# Designing a nanobody against a DUF1653 domain-containing protein

How could one binder satisfy exposed aromatic rings, charged side chains and bare backbone all at once? That was the problem posed by this site on a DUF1653 domain-containing protein, because covering greasy surface also strips water from the polar groups beside it. Every structure and binding effect described here was computed rather than measured.

The target sequence: MDTYEVVGCWFRHYKGGLYKVIGEVIHTETEEKLVTYEDQDGVLWARPKEMFFGNVAIDGKEIKRFTKIK

The starting nanobody: EVQLLESGGGEVQPGGSLRLSCAASGFTISEFFMSWYRQAPGKQREWVSVILKDGDTYYAESVKGRFTISRDNAKNTLYLQMSSLRAEDTAVYYCAKINSNIPSDGGEDGNYWGQGTLVTVKP

Backbone model:
């Protein structure tokens, strides 16, 4: 997934929170790519890109960690 | 204390309409993202719609064009106008206050939920 294709889009976390993707950064120490996103209060968060666009296993099923809604 | 009380559910024929209400207390609904979810018998709860603080709205594909989320800030009440109802819309509908919790995989669901209102679309 190219993060910049979804900048400004809202995503629903599988536990119900909503977040807007702001961009992508590189962690200075690990050189890992992180997706940056904003919650409804304007707080910025970061998550490894592979985790942001990846799946979680819930009760034997794989579901998206974050699902695009815009 | 945060409370959400859904109402307006009932039985309806296919193609019919219903308006659900969610009376909120303990917080101001315009300060949070507010959402509707539903749960059909034997299925997991599924997201239906959300209204953002600025009033922008989004819908699950299965309801887009048939359902309209809205709010009345003076009454502190969230609405779901449902039209063109189908048998597959039969579910308990829940109002939700969306919280800005840390989006961790290990945390509890931070949203507040109402008790639900049953919508039954006759076969």
């Amino acid at each position: 997934m190219d993060t910049y294709e979804v900048v400004g889009c809202w995503f629903r976390h599988y536990k119900g929170g909503l977040y807007k993707v702001i961009g992508e950064v590189i962690h200075t120490e690990t050189e890992e790519k992180l997706v940056t996103y904003e919650d409804q209060d304007g707080v910025l968060w970061a998550r490894p890109k592979e985790m942001f666009f990846g799946n979680v296993a819930i009760d034997g099923k794989e579901i998206k960690r974050f699902t695009k809604i815009k | 204390e945060v409370q959400l009380l859904e109402s307006g559910g009932g039985e309806v024929q296919p193609g019919g309409s219903l308006r659900l209400s969610c009376a909120a207390s303990g917080f101001t609904i315009s300060e949070f993202f507010m959402s509707w979810y539903r749960q059909a018998p034997g299925k997991q709860r599924e997201w239906v719609s959300v209204i953002l603080k600025d009033g922008d709205t989004y819908y699950a594909e299965s309801v887009k064009g048939r359902f309209t989320i809205s709010r009345d800030n003076a009454k502190n009440t969230l609405y779901l106008q449902m039209s063109s109802l189908r048998a597959e819309d039969t579910a308990v509908y829940y109002c939700a206050k969306i919280n800005s919790n840390i989006p961790s995989d290990g945390g509890e669901d931070g949203n507040y939920w109402g008790q639900g209102t049953l919508v039954t679309v006759k076969p």

Numbering ran sequentially along each chain, not by an antibody scheme. Each trial made two mutations in the current lead, the best nanobody so far.

Trial 1. The first pair was Asn99 to Tyr and Asp105 to Glu, both in CDR3. Asn99 grazed the target, while Asp105 formed salt bridges with target Arg47 and Arg65 and backbone hydrogen bonds to Tyr14 and Lys15. Predicted binding hardly moved. Tyr99 stayed peripheral and Glu105 held no steady contact, suggesting that those bridges were dispensable.

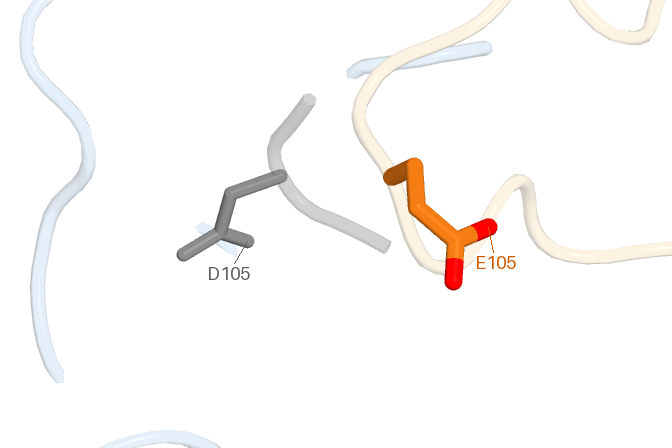
Asp105 to Glu, with the old binder overlaid on the new pose: old side chain gray, new orange, and no target residue (blue elsewhere) near enough to draw. In every panel, a dashed line is a polar contact in that particular model; the description keeps to bonds found in a majority of the models.

Trial 2. Phe32 to Val in CDR1 accompanied Ser104 to Asn in CDR3. Phe32 brushed target Gln40, and Ser104 brushed His13, Lys15 and Arg47. The calculation was indifferent. Both replacements remained marginal, which probably explained the tolerance.

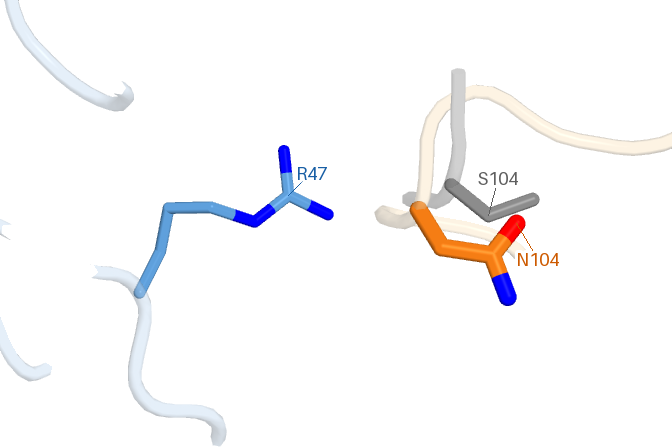
Ser104 to Asn, with target Arg47.

Trial 3. Next came Phe33 to Tyr and Asn99 to Phe. Unlike the peripheral Asn99, Phe33 in CDR1 nestled against target Trp10, Leu18 and Gln40, its backbone hydrogen-bonded to Gln40. The variant was predicted to bind far worse. No reliable structure emerged, but a hydroxyl may have been unwelcome on that greasy patch.

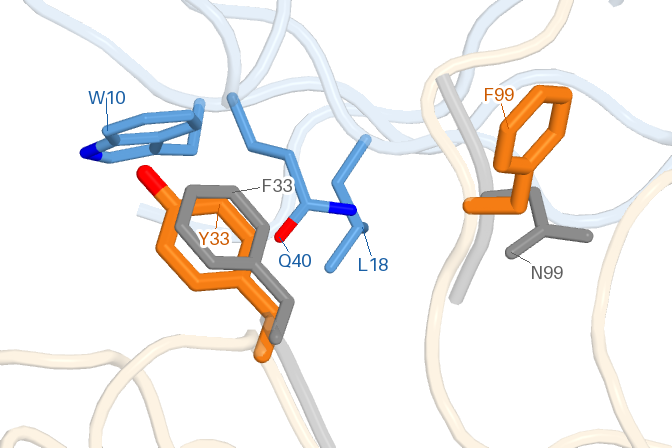
Phe33 to Tyr and Asn99 to Phe, with target Trp10, Leu18 and Gln40.

Trial 4. Lys53 to Ile in CDR2 came with Asn101 to Tyr in CDR3. Lys53 hydrogen-bonded to target Gln40 and paired with Asp41, while the Asn101 backbone bonded to target Tyr19. The pair was predicted to be harmless. Those bonds vanished, perhaps offset by a new one from binder Gly106 to target Lys15.

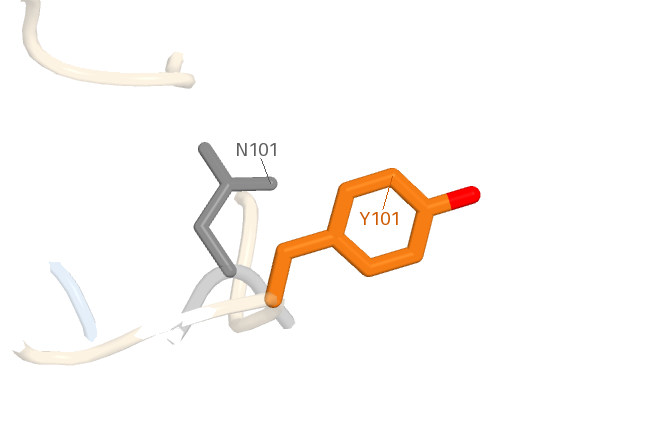
Asn101 to Tyr, with no target residue near enough to draw.

Trial 5. Tyr58 to Val altered a CDR2 ring lying against target Trp10, Ile69 and Lys70, and Asp105 to Tyr replaced the arginines' partner. The calculation disfavored this. Val58 no longer reached Trp10, and Tyr105 only skimmed Arg47. Either could have been responsible, although trial 1 argued against blaming the salt bridges alone.

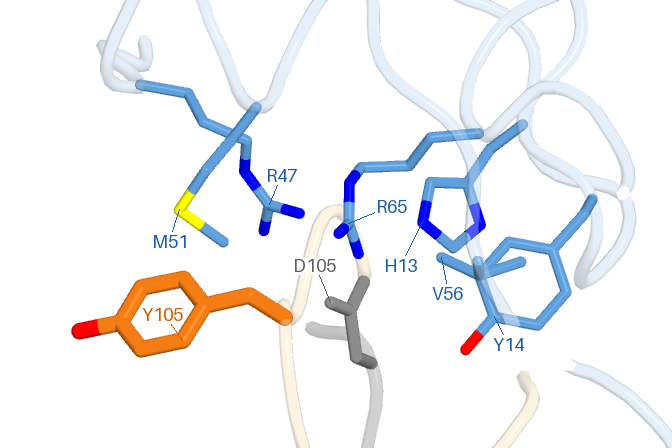
Asp105 to Tyr, with target residues including Tyr14, Arg47 and Arg65.

Trial 6. Asp105 to Trp and Gly106 to Trp changed the same acid and its neighbor, which grazed target Lys15. The design was predicted to bind worse. Neither tryptophan found a lasting contact, so the loop may have accommodated their bulk poorly.

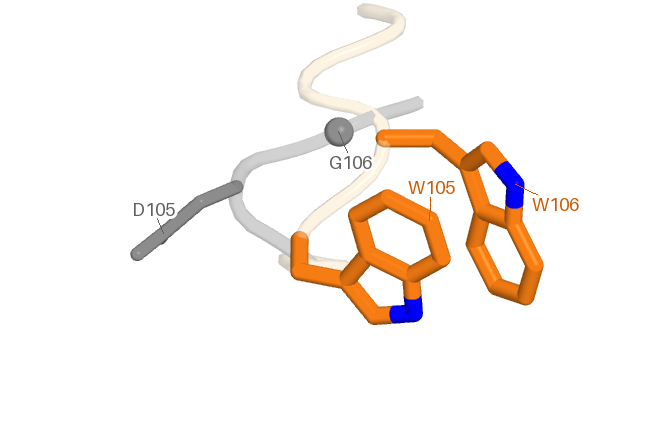
Asp105 to Trp and Gly106 to Trp, old binder overlaid on the new pose, with no target residue near enough to draw.

Trial 7. Phe33 to Tyr, beside target Trp10 and Leu18, was now paired with Asn99 to Ser at the rim. This was predicted to be harmful, and the complex could not be modelled confidently. With two different partners giving losses, suspicion fell on Tyr33, though it was never tested alone.

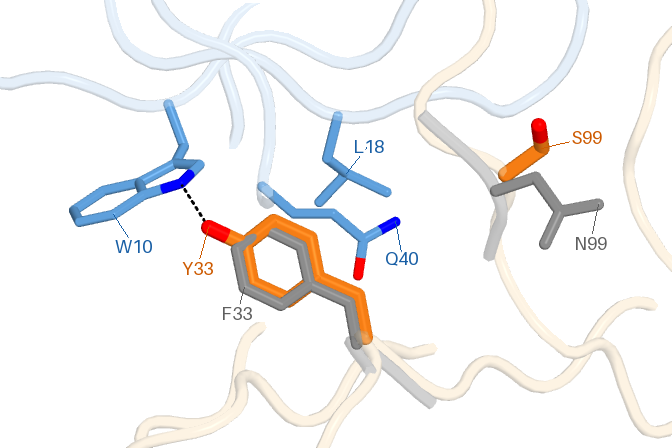
Phe33 to Tyr and Asn99 to Ser, with target Trp10, Leu18 and Gln40.

Trial 8. Phe33 to Val, at the same patch, joined Ile98 to Tyr. Ile98, in CDR3, rested on target Gly17 and bonded to Gln40 through its backbone. The calculation strongly disfavored the pair. Without a trustworthy pose, lost packing at 33 and crowding at 98 remained guesses.

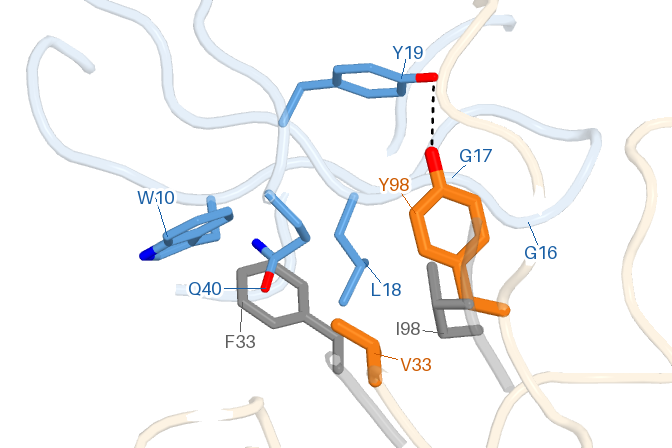
Ile98 to Tyr and Phe33 to Val, with target residues including Trp10, Gly17, Leu18 and Gln40.

Trial 9. Lys53 to Arg changed the partner of target Gln40 and Asp41, and Ile102 to Val shortened a CDR3 residue touching target Trp45. Predicted binding was about the same. Arg53 kept the hydrogen bond but not the salt bridge, and Val102 left Trp45. Rearranged backbone bonds along CDR3 may have compensated.

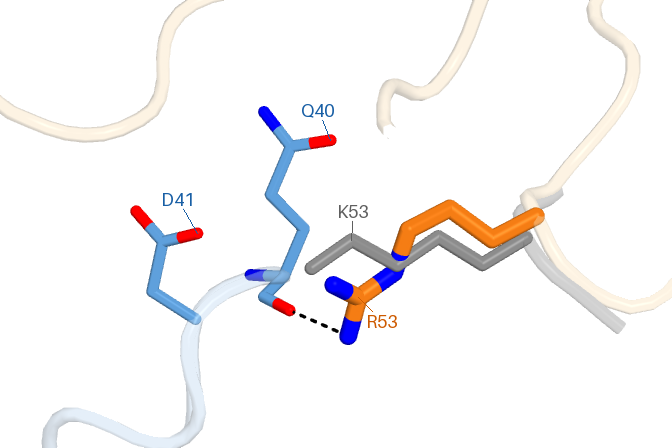
Lys53 to Arg, with target Gln40 and Asp41.

Trial 10. Phe33 to Asn and Tyr58 to Glu replaced two rings that leaned on target Trp10. The variant was predicted to bind far worse and yielded no dependable structure. Polar side chains were plausibly poor cover for that hydrophobic surface.

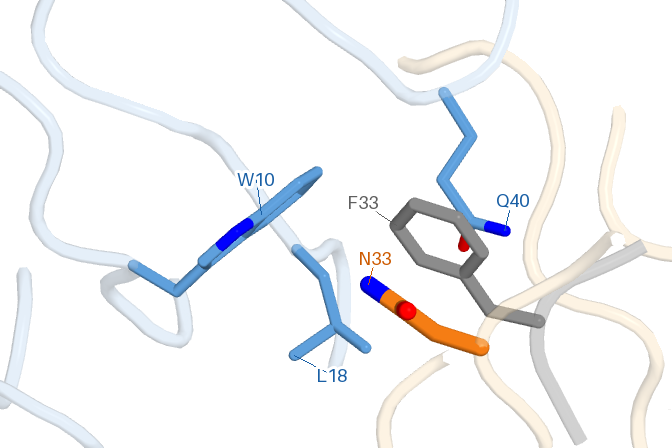
Phe33 to Asn, with target Trp10, Leu18 and Gln40.

Trial 11. The starting design, still the current lead, received Ile98 to Val and Gly110 to Asp. Ile98 sat against target Gly17, whereas Gly110, late in CDR3, had no stable contact. The result was predicted to bind better and became the current lead. Val98 met target Leu18 and kept its Gln40 bond. Asp110 lay along target Lys15, Gly16 and Gly17, hydrogen-bonding to the backbones of Lys15 and Gly17. Glycines leave backbone accessible, which likely suited a short acceptor, though neither mutation was isolated.

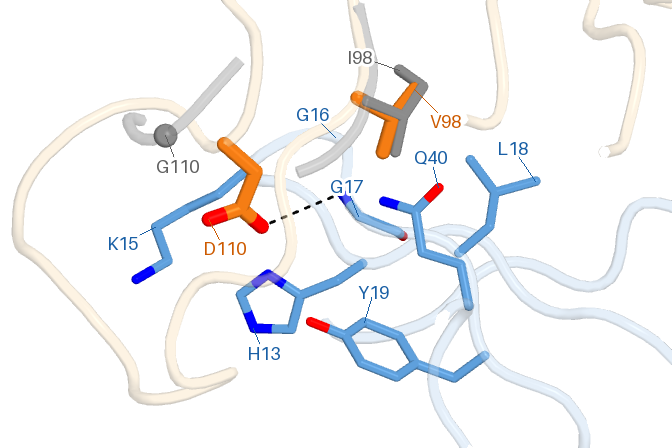
Ile98 to Val and Gly110 to Asp, with target residues including Lys15, Gly16, Gly17 and Leu18.

Trial 12. Phe32 to Tyr and, in CDR3, Glu108 to Pro involved residues that lightly touched target Gln40 and Lys15, respectively. The calculation showed no preference, so neither was kept. Both contacts remained just as faint.

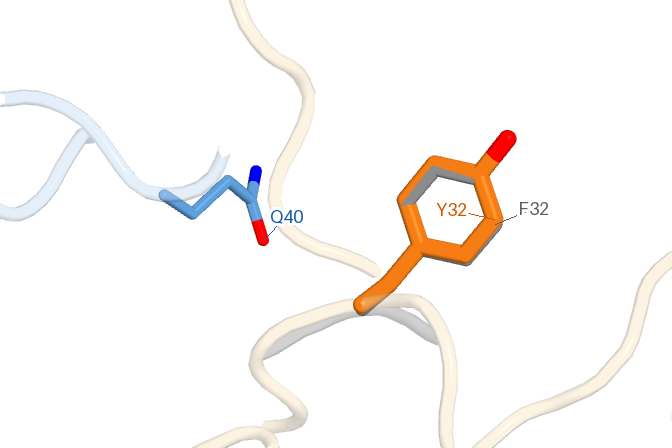
Phe32 to Tyr, with target Gln40.

Trial 13. Tyr58 to Phe removed a hydroxyl from the ring on target Trp10, Ile69 and Lys70, while Asn99 to Leu changed a residue skimming Gln40. Favored by the calculation, both entered the current lead. Phe58 retained Trp10 and Ile69, and Leu99 stayed peripheral. No new contact explained the gain.

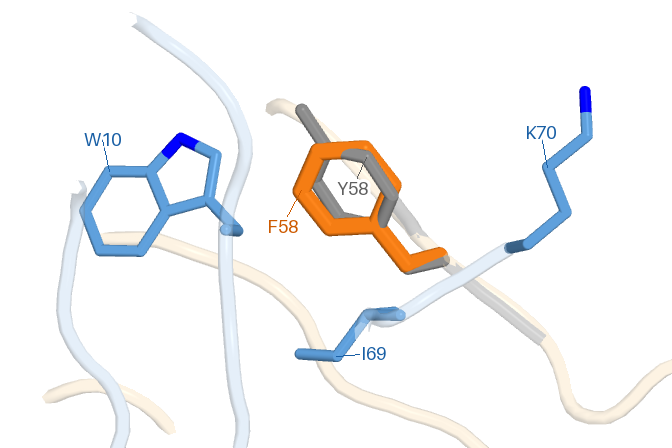
Tyr58 to Phe, with target Trp10, Ile69 and Lys70.

Trial 14. Asp110 to His and Asn111 to Pro followed. Asp110 lay along target Lys15 through Gly17, a stretch Asn111 merely brushed. The pair was predicted to be very harmful. His110 lost the hydrogen bonds and only grazed Lys15, while contacts loosened elsewhere in CDR3. Histidine may have fitted poorly, or proline may have distorted the loop.

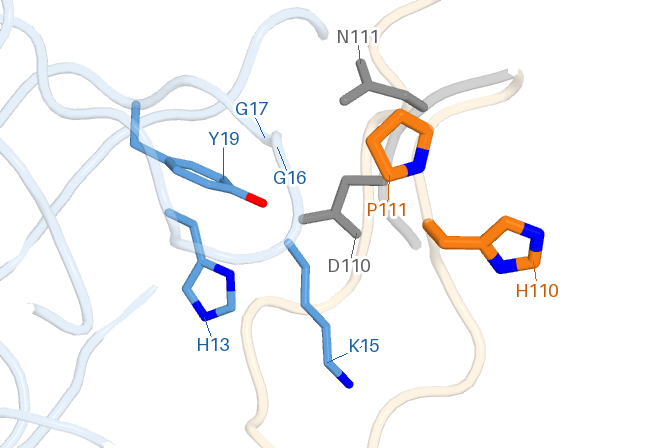
Asp110 to His and Asn111 to Pro, with target residues including Lys15, Gly16 and Gly17.

Trial 15. Phe32 to Tyr, near target Gln40, returned with Ile102 to Pro. Ile102 contacted target Trp45 and, through its backbone, Lys15. The prediction was neutral and the current lead stood. Pro102 lost the Lys15 bond but still covered Trp45, which perhaps sufficed.

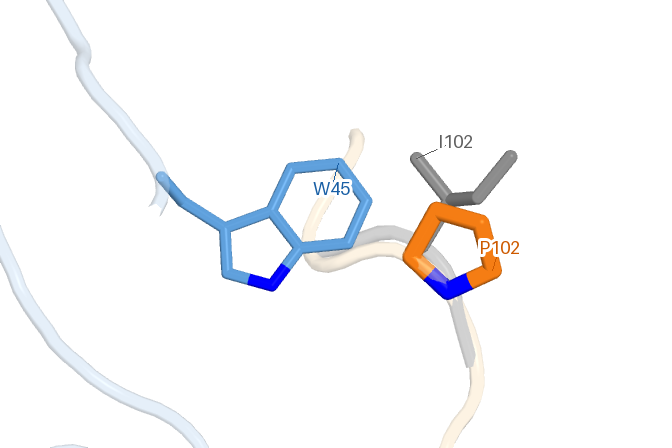
Ile102 to Pro, with target Trp45.

Trial 16. Ser35 to Phe in CDR1 came with Asn111 to Tyr. Ser35 just reached target Leu18, and Asn111 skirted Lys15 and Gly16. This design was predicted to bind far worse. The rings engaged Leu18 and Gly16, but binder Val98 and Ser100 lost their bonds to target Gln40, and Ser100 also lost Asp41. The added bulk probably shifted the loop.

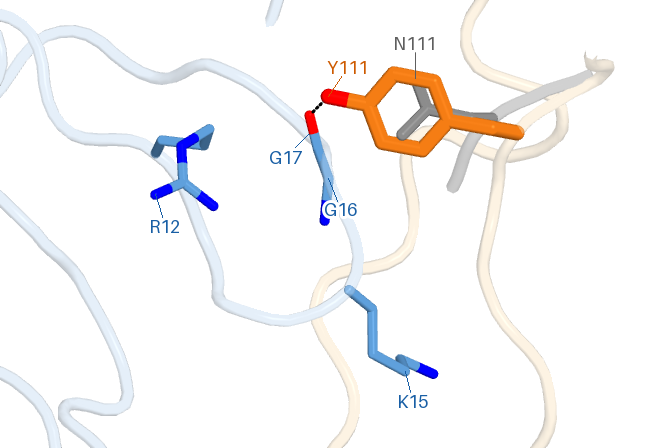
Asn111 to Tyr, with target Arg12, Lys15, Gly16 and Gly17.

Trial 17. Ile102 to Arg changed the residue on target Trp45, and Glu108 to Pro one grazing Lys15. Predicted to be helpful, both were carried into the current lead. The contacts were unchanged and offered no explanation. Arginine can interact favorably with an aromatic face, and proline may have steadied the loop, although it brought no evident gain in trial 12.

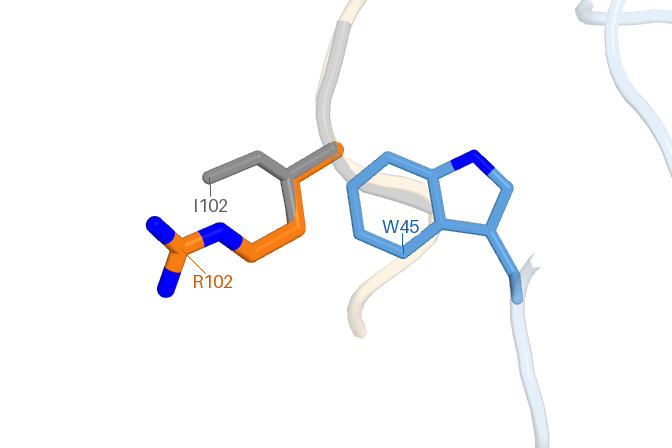
Ile102 to Arg, with target Trp45.

Trial 18. Arg102 to Pro, over target Trp45, was combined with Gly106 to Asp, where the backbone bonded to target Tyr14 and Lys15. The calculation disfavored them. Pro102 kept both Trp45 and Lys15, while Asp106 lost the Tyr14 bond. Giving up arginine's charge or glycine's flexibility could have been the cost.

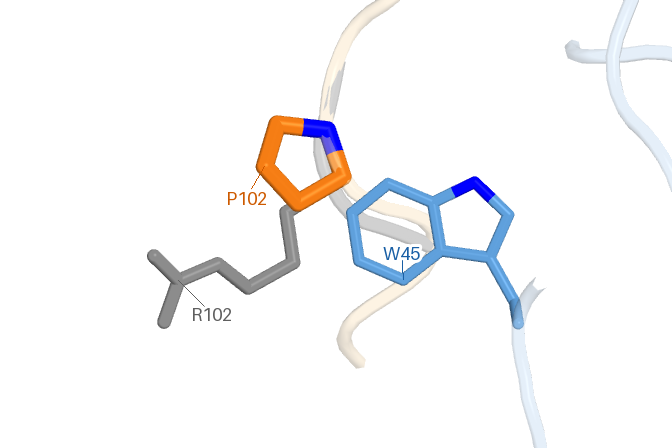
Arg102 to Pro, with target Trp45.

Trial 19. Asn101 to Gly, at a light contact with target Tyr19, accompanied Arg102 to Pro beside Trp45. The variant was predicted to bind worse. Gly101 gained a backbone bond to Tyr19, but Pro102 lost its bond to target Lys15, and binder Asp110 its bond to Gly17. Together with trial 18, this suggested a contribution from Arg102.

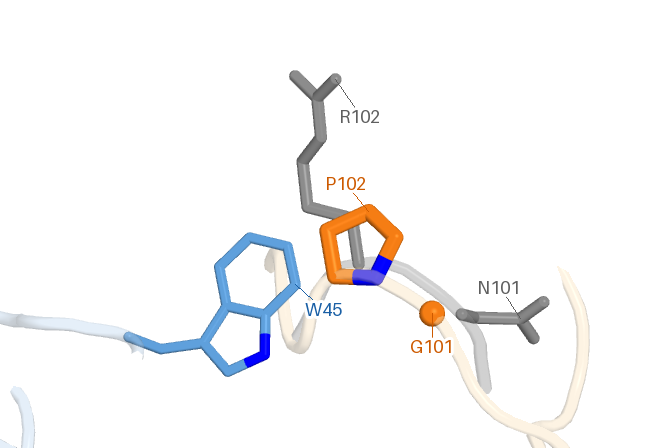
Arg102 to Pro and Asn101 to Gly, with target Trp45.

The best design came from trial 17 and was predicted to bind far better than the start, with a confidently modelled interface. It carried Tyr58 to Phe, Ile98 to Val, Asn99 to Leu, Ile102 to Arg, Glu108 to Pro and Gly110 to Asp.

Its sequence: EVQLLESGGGEVQPGGSLRLSCAASGFTISEFFMSWYRQAPGKQREWVSVILKDGDTFYAESVKGRFTISRDNAKNTLYLQMSSLRAEDTAVYYCAKVLSNRPSDGGPDDNYWGQGTLVTVKP

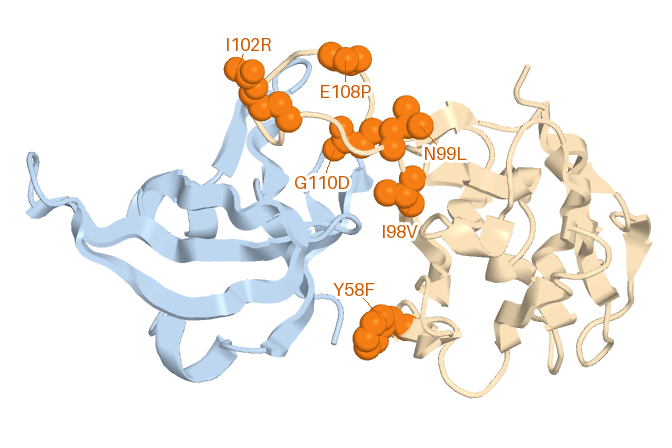
The final complex, target pale blue and binder pale orange, with side chains that differ from the start as orange spheres.

So what did this target want? The predictions favored nonpolar rings at binder positions 33 and 58 over target Trp10, Leu18 and Ile69, beside the binder's unmutated Trp47, Val50 and Leu52. In CDR3, they favored a compact Val98 on target Leu18, a short, acidic Asp110 along the backbone from Lys15 to Gly17, and Arg102 against Trp45, although each arrived with a partner mutation. Binder Ser100 supplied hydrogen bonds to target Gln40 and Asp41, and Pro103 sat against target Tyr19, Tyr37 and Trp45.

The calculation disfavored pairs that replaced Phe33, removed the ring at 58, exchanged Arg102 for proline, disturbed 110 and 111, or put large rings at 35, 105 or 106. Salt bridges from 53 and 105 could be lost with little predicted effect, so hydrophobic cover and a close fit to the target's backbone appeared to matter more than pairing charges.